# Editing an antibody Fv against HslJ

The target is heat shock protein HslJ from Aquimarina: MKYAGLFLISLLLFGNCNTMNAVNSNDTETVVQSKPKGTYLVTSLYGVDVSKHKLTLIFNPTKKTISGFAGCNSYSCEYNIEENSLTTGFPIGTKIYCEETSNIEKDFFKIFSEEKNQKLEGNILYLTNQNNQKILIAEKTS

The starting Fv, with VH and VL each numbered sequentially: VH: EVQLQQSGAELVRPGALVKLSCKASGFDTNDAYFHWVKQRPEQGLEWIGWIFQVAEKEIYDPRFRGKASITADTSSNTAYLQLSSLTSEDAAVYYCATSEAPLLFVLEYWGQGTTLTVSA VL: DIQMTQSPSSLFASLGGKVTITCKASQDIEKLLAWFQHKPGKGPRLLIHYASNLHPGIPSRFSGSGSGRDYSFSISNLEPEDIATYYCLQAYNFRTFGGGTKLEIK

Modelled complex:
Amino acid sequence: MKYAGLFLISLLLFGNCNTMNAVNSNDTETVVQSKPKGTYLVTSLYGVDVSKHKLTLIFNPTKKTISGFAGCNSYSCEYNIEENSLTTGFPIGTKIYCEETSNIEKDFFKIFSEEKNQKLEGNILYLTNQNNQKILIAEKTS
Amino acid sequence: EVQLQQSGAELVRPGALVKLSCKASGFDTNDAYFHWVKQRPEQGLEWIGWIFQVAEKEIYDPRFRGKASITADTSSNTAYLQLSSLTSEDAAVYYCATSEAPLLFVLEYWGQGTTLTVSA
Amino acid sequence: DIQMTQSPSSLFASLGGKVTITCKASQDIEKLLAWFQHKPGKGPRLLIHYASNLHPGIPSRFSGSGSGRDYSFSISNLEPEDIATYYCLQAYNFRTFGGGTKLEIK
């Protein structure tokens, strides 16, 4: 009984958080916050270089989903970004066991259950925890 | 409109090797999985495996390891299925299928199929 | 290896009627199940994913349900274009198709 194979399908909600969180701000804020779009390859996960495993985060801001390859399995997850906060639903995906990558995949999916902030600097995506420690670093693919 | 165009029918002899192709158009294939599926009339549909182009990673059903090799060429949006050591059991229609985010694990779009005949 | 047992293997039904097809998995597949329509000379067509979600463009007379190991697929208000073979697919561990159900309308 391992894990996690649990998944939530978007039938429950379309994740319409963008209208609720982003648009209600009629403040005079001039800060433009960059938001990730497209495909990122993970280079660091909890401080470990994982570049060889080709973990991906594919941000689709229209559908509000992150999806990709987690080292063995494919996955999909709803997300929302409010200011710097990245919230993610429970990821769904395939459940193949790969001995070589099982620990990396477990750590990758742990990201989705943590409180985290996102920061996009050029082509580099950072996810940080509440202590401002970098828990994931990824680079945008061309 | 998403389209998958597969290569034409093949007639090969036992013991030979064949490479089938599947070209995608009508969407961004960088984030796509390509699947291959075998259909024999009496056997229904059998999933062979997939390749995820961005990661250049492939997974096979255990029954096809050693028989099938899946590759892709991202510059041409084409996936390939290579079948080796052909026998009469390999004679079938072969389909490619693909999906785009977020439905990466379903076979969303399908090609027209390629008929492979193996004759002695 | 997850086995999918699809029943029945063939069906006869009347126009305007309703049919139900079932698939049983050899283990819990957590709703990672899809349904496909396959007509001769063409590739299969995705109808339903995640057990119950209609794929865009599929008529609402197609429906799916189920959880755990047991899944059902129904077509109501049968039309002539529904003559096809139908397959379930589990995507939990690798991919396994059910044996198929050939639907004839008469």

All structures and binding outcomes here come from computation, not measurement.

## Trial 1: VH P102K and VL L32M/Y92D

Problem: Do VH P102K and VL L32M/Y92D cost us any predicted binding?

Solution: Yes, a great deal. In the starting design, VH Pro102 rests against target Lys63 and Thr65, and its backbone hydrogen-bonds to Ser76. VL Tyr92 lies against target Lys95, sharing a backbone hydrogen bond, while VL Leu32 grazes Gly93 and Lys95. The variant cannot be placed reliably, and no single edit can be blamed. The starting design remains the incumbent.

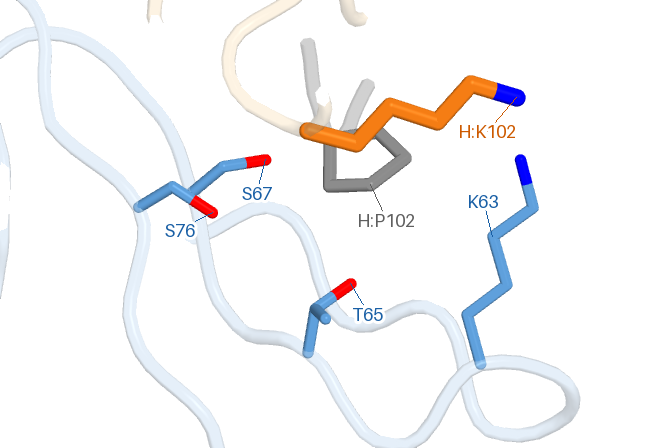
VH P102K is overlaid on the earlier pose, with the old side chain gray, the new one orange, and target Lys63, Thr65, Ser67 and Ser76 blue. Only one of the repeated predictions is pictured each time, with dashes for its possible hydrogen bonds; a bond that most other predictions lack is treated as absent in the text.

## Trial 2: VL Y92F

Problem: Can the VL Y92F variant out-bind the incumbent?

Solution: No, it is predicted to fall far short. This CDR-L3 edit removes only a hydroxyl, and the hydrogen bond to target Lys95 uses the backbone, which phenylalanine also offers. With no trustworthy model of the new complex, the contacts leave the drop unexplained.

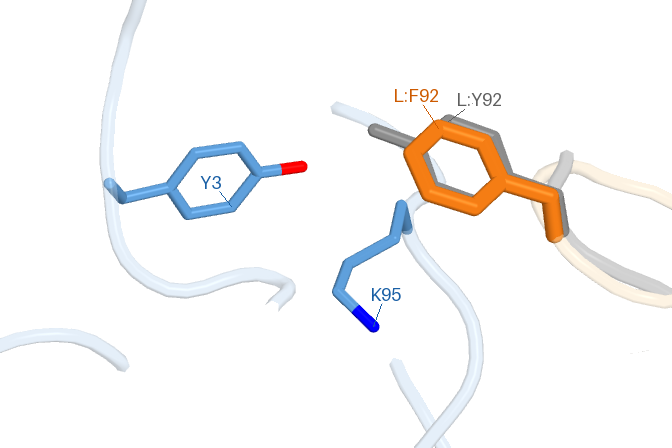
VL Y92F is overlaid on the earlier pose, with target Tyr3 and Lys95.

## Trial 3: VH V54E and VL K31M/L32Q

Problem: How would you describe the impact of VH V54E and VL K31M/L32Q on binding?

Solution: Strongly negative, by prediction. VH Val54 brushes target Thr39, Leu41 and Thr56. In CDR-L1, Lys31 has no consistent partner and Leu32 only slight contact. The variant finds no dependable binding position. Placing charged or polar groups where hydrophobic ones sat may be costly, but the edits are not separated.

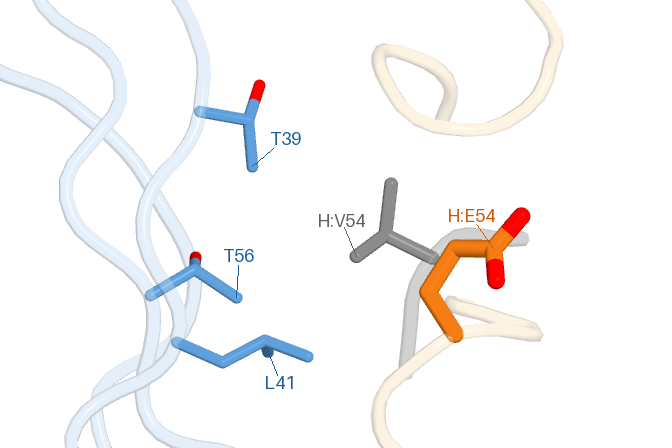
VH V54E is overlaid on the earlier pose, with target Thr39, Leu41 and Thr56.

## Trial 4: VH D31I

Problem: Were the binder to carry VH D31I, how would it fare relative to the incumbent?

Solution: It is predicted to bind better, and becomes the incumbent. Asp31 in CDR-H1 hydrogen-bonds to target Thr39 and leans on Ile58, whereas isoleucine makes no lasting contact, so the contacts do not explain the gain. One possibility is that partly burying a carboxylate costs more than its hydrogen bond repays.

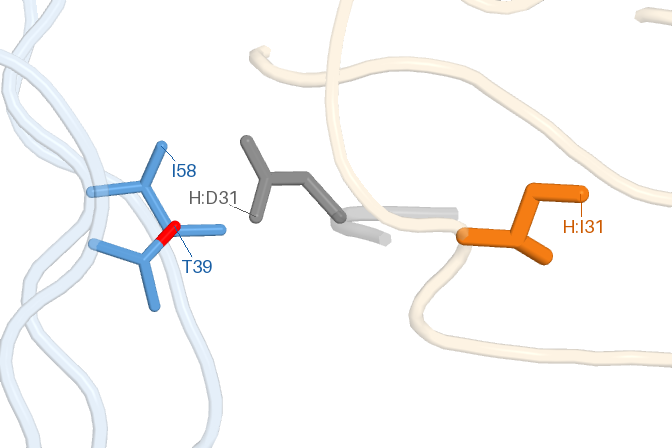
VH D31I is shown with target Thr39 and Ile58.

## Trial 5: VH P102L

Problem: Does VH P102L cost us anything in binding?

Solution: Yes, much predicted binding is lost. Pro102 in CDR-H3 sits against target Lys63 and Thr65, and the leucine variant has no reliable placement. Proline restricts the backbone, so it may hold the loop in a shape that leucine does not.

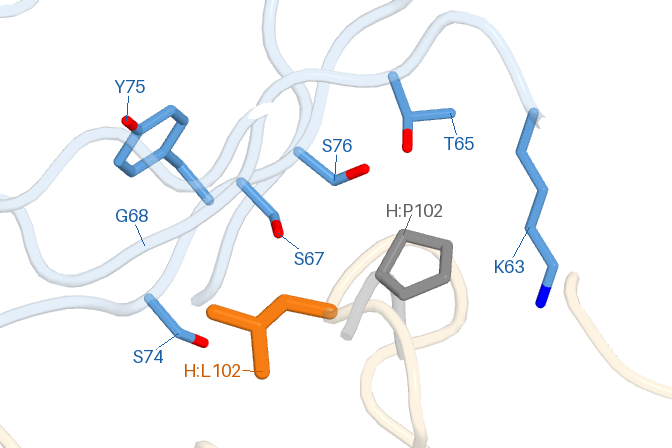
VH P102L is shown with target residues including Lys63, Thr65 and Ser76.

## Trial 6: VH P102I/L104V and VL E30D

Problem: Can a variant with VH P102I/L104V and VL E30D out-bind the incumbent?

Solution: No, its computed binding is far weaker. Besides replacing the proline, the edits shorten VH Leu104, which covers target Ser67 and Gly68, and VL Glu30, which just reaches Lys95. No convincing complex emerges. Losing the proline could be enough, as trial 5 suggests, though the other edits may contribute.

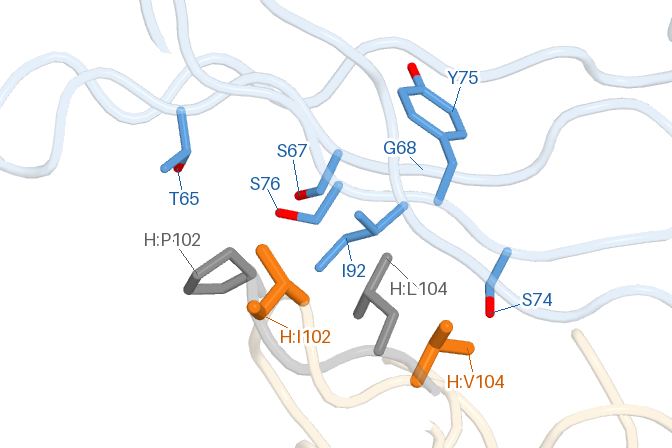
VH P102I/L104V is overlaid on the earlier pose, with target residues including Thr65, Ser67 and Gly68.

## Trial 7: VH I31L/Y33F/A101P

Problem: What impact would you expect VH I31L/Y33F/A101P to have on binding?

Solution: A positive one is predicted, and all three edits join the incumbent. VH Leu31 meets target Thr39 and Thr56, where isoleucine had no steady partner. VH Phe33 keeps tyrosine's contact with target Ser74 and adds Phe69. VH Pro101 touches target Ile58, as alanine did. Nearby, VH Val54 trades target Leu41 for Lys54.

Better nonpolar packing and a stiffer CDR-H3 are both plausible reasons, but no edit can be credited individually.

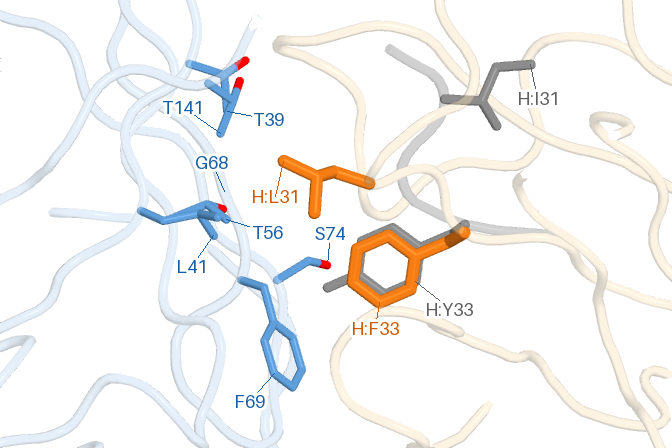
VH I31L/Y33F is shown with target residues including Thr39, Thr56, Phe69 and Ser74.

## Trial 8: VL Y92P

Problem: If the binder carried VL Y92P, how would it compare with the incumbent?

Solution: It is expected to bind worse. Proline keeps the backbone hydrogen bond with target Lys95 but loses tyrosine's packing against that residue. VH Phe105 also loses contact with target Thr94. The hydrogen bond alone seems insufficient.

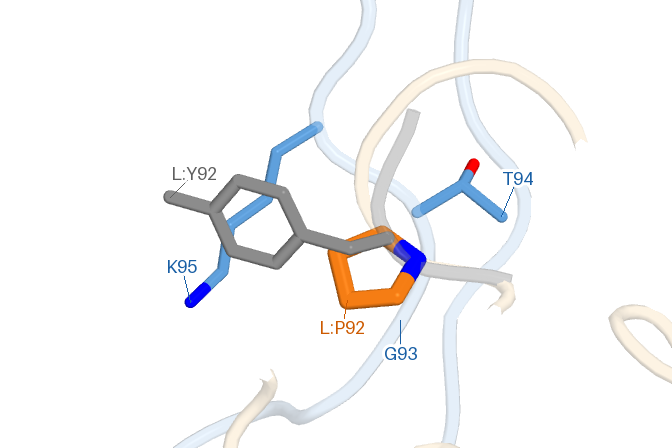
VL Y92P is shown with target Gly93, Thr94 and Lys95.

## Trial 9: VH L104F

Problem: Is there a binding cost to VH L104F?

Solution: Yes, predicted binding falls. The ring retains leucine's contacts with target Ser67 and Gly68 and adds Ile58 and Ser74, while VH Phe52 gains target Thr56. However, VH Phe105 loses target Ser74 and Thr94. The bulkier residue may displace its neighbor, a reminder that new contacts need not mean a better fit.

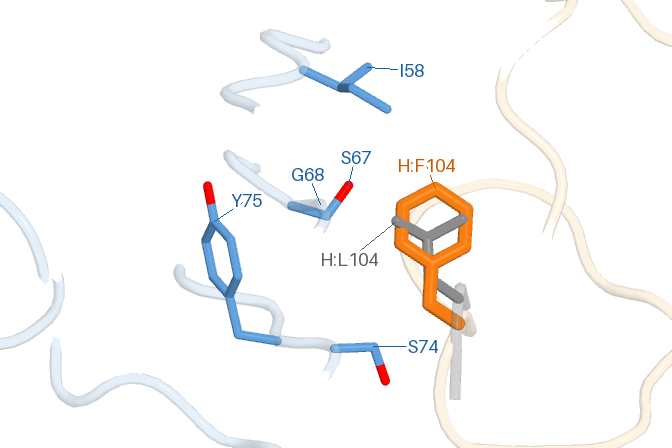
VH L104F is shown with target Ile58, Ser67, Gly68, Ser74 and Tyr75.

## Trial 10: VH V54L

Problem: Can the VH V54L variant out-bind the incumbent?

Solution: Yes, it is predicted to, and the edit is carried forward. Valine and leucine at this CDR-H2 position both rest on target Lys54, so no new partner accounts for the gain. Leucine's longer reach may cover the hydrocarbon part of the lysine better.

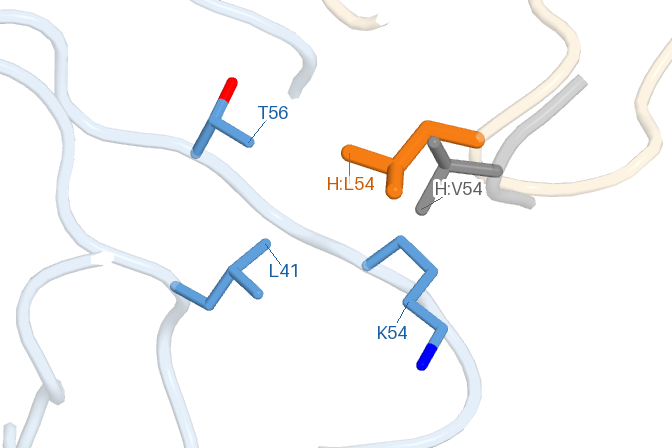
VH V54L is shown with target Leu41, Lys54 and Thr56.

## Trial 11: VL Y92L

Problem: How would you describe the impact of VL Y92L on binding?

Solution: Negligible in the prediction, so the incumbent keeps tyrosine. Leucine preserves both the backbone hydrogen bond and the packing with target Lys95. Neither a ring nor a hydroxyl appears essential, which leaves the phenylalanine result a puzzle.

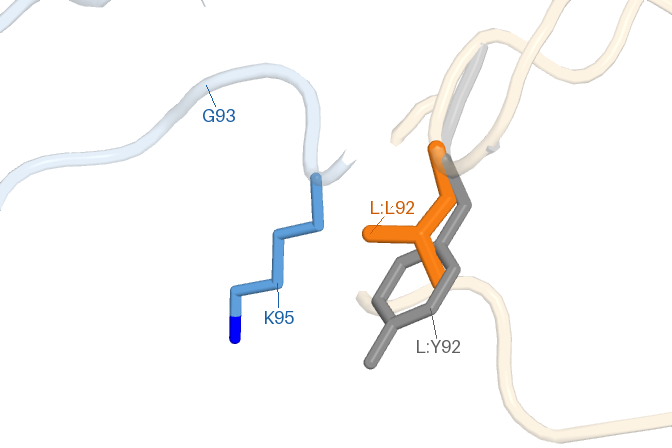
VL Y92L is shown with target Gly93 and Lys95.

## Trial 12: VL L32N

Problem: Were the binder to carry VL L32N, how would it fare relative to the incumbent?

Solution: Its modelled binding is far worse. VL Leu32 now sits against target Gly93, which asparagine scarcely reaches, and VH Phe105 loses target Thr94. Glycine exposes a flat stretch of backbone that leucine may cover better than a polar amide does.

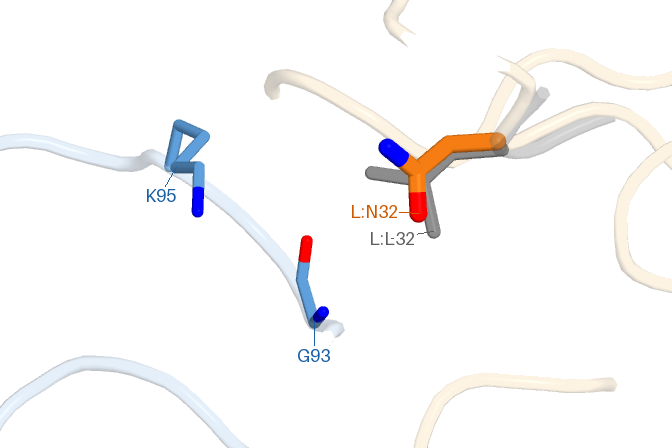
VL L32N is shown with target Gly93 and Lys95.

## Trial 13: VH I59P and VL L32I/F94I

Problem: Do VH I59P and VL L32I/F94I cost us anything in binding?

Solution: Yes, the predicted loss is large. In the incumbent, VH Ile59 skims target Ile96 and Cys98, VL Leu32 covers Gly93, and VL Phe94 lies on Ile96. The variant's placement is too uncertain to read contacts from. Proline could distort CDR-H2, or the beta-branched isoleucines could fit poorly; this trial cannot say which.

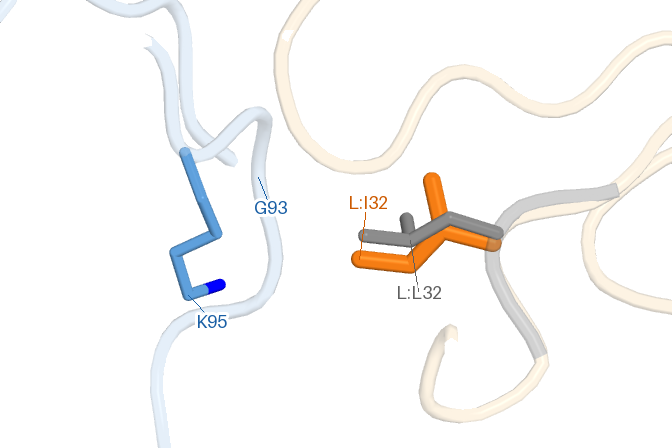
VL L32I is overlaid on the earlier pose, with target Gly93 and Lys95.

## Trial 14: VL Y50L

Problem: Can the VL Y50L variant out-bind the incumbent?

Solution: No, the prediction is roughly a tie, and the incumbent stays. Tyr50 in CDR-L2 leans on target Ile92, which leucine only grazes. That contact apparently contributes little.

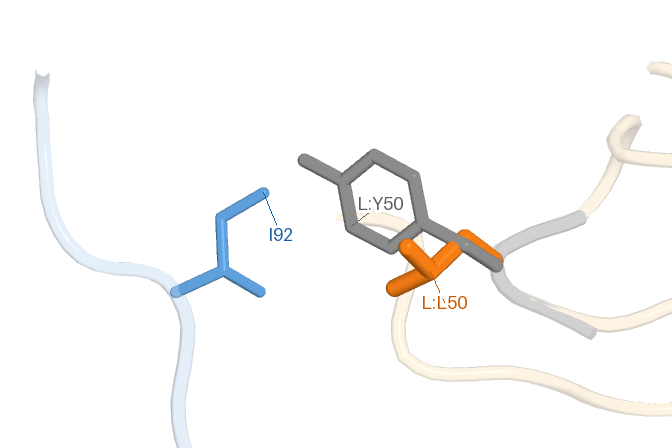
VL Y50L is shown with target Ile92.

## The resulting design

The best design comes from trial 10. It carries VH D31L/Y33F/V54L/A101P with VL unchanged, has a confidently modelled interface, and is predicted to bind far better than the start.

Its sequence is: VH: EVQLQQSGAELVRPGALVKLSCKASGFDTNLAFFHWVKQRPEQGLEWIGWIFQLAEKEIYDPRFRGKASITADTSSNTAYLQLSSLTSEDAAVYYCATSEPPLLFVLEYWGQGTTLTVSA VL: DIQMTQSPSSLFASLGGKVTITCKASQDIEKLLAWFQHKPGKGPRLLIHYASNLHPGIPSRFSGSGSGRDYSFSISNLEPEDIATYYCLQAYNFRTFGGGTKLEIK

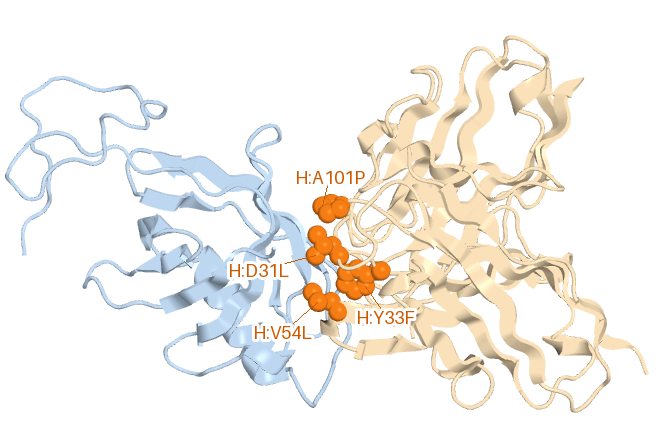
The final complex shows the target in pale blue and the binder in pale orange, with side chains that differ from the start as orange spheres.

## What HslJ wants from a binder

The predictions favor mostly nonpolar packing, centered on CDR-H3. VH Pro101 meets target Ile58, VH Pro102 meets Lys63 and Thr65, and VH Leu104 covers Ser67 and Gly68. The ring of VH Phe105 spans target Ser74 to Ser76 and Ile92 to Thr94, though no trial replaces it.

Around this core, they favor a hydrophobic residue over aspartate at VH 31, near target Thr39 and Ile58, and leucine at VH 54 against target Lys54. VH Phe33, on target Phe69 and Ser74, is supported only together with VH Leu31 and Pro101. In VL, they favor Leu32 over target Gly93 and tyrosine or leucine at 92 against target Lys95, while position 50 also accepts either of those two.

The predictions argue against replacing VH Pro102, enlarging VH Leu104 to phenylalanine, making VL Leu32 polar, or putting phenylalanine or proline at VL 92.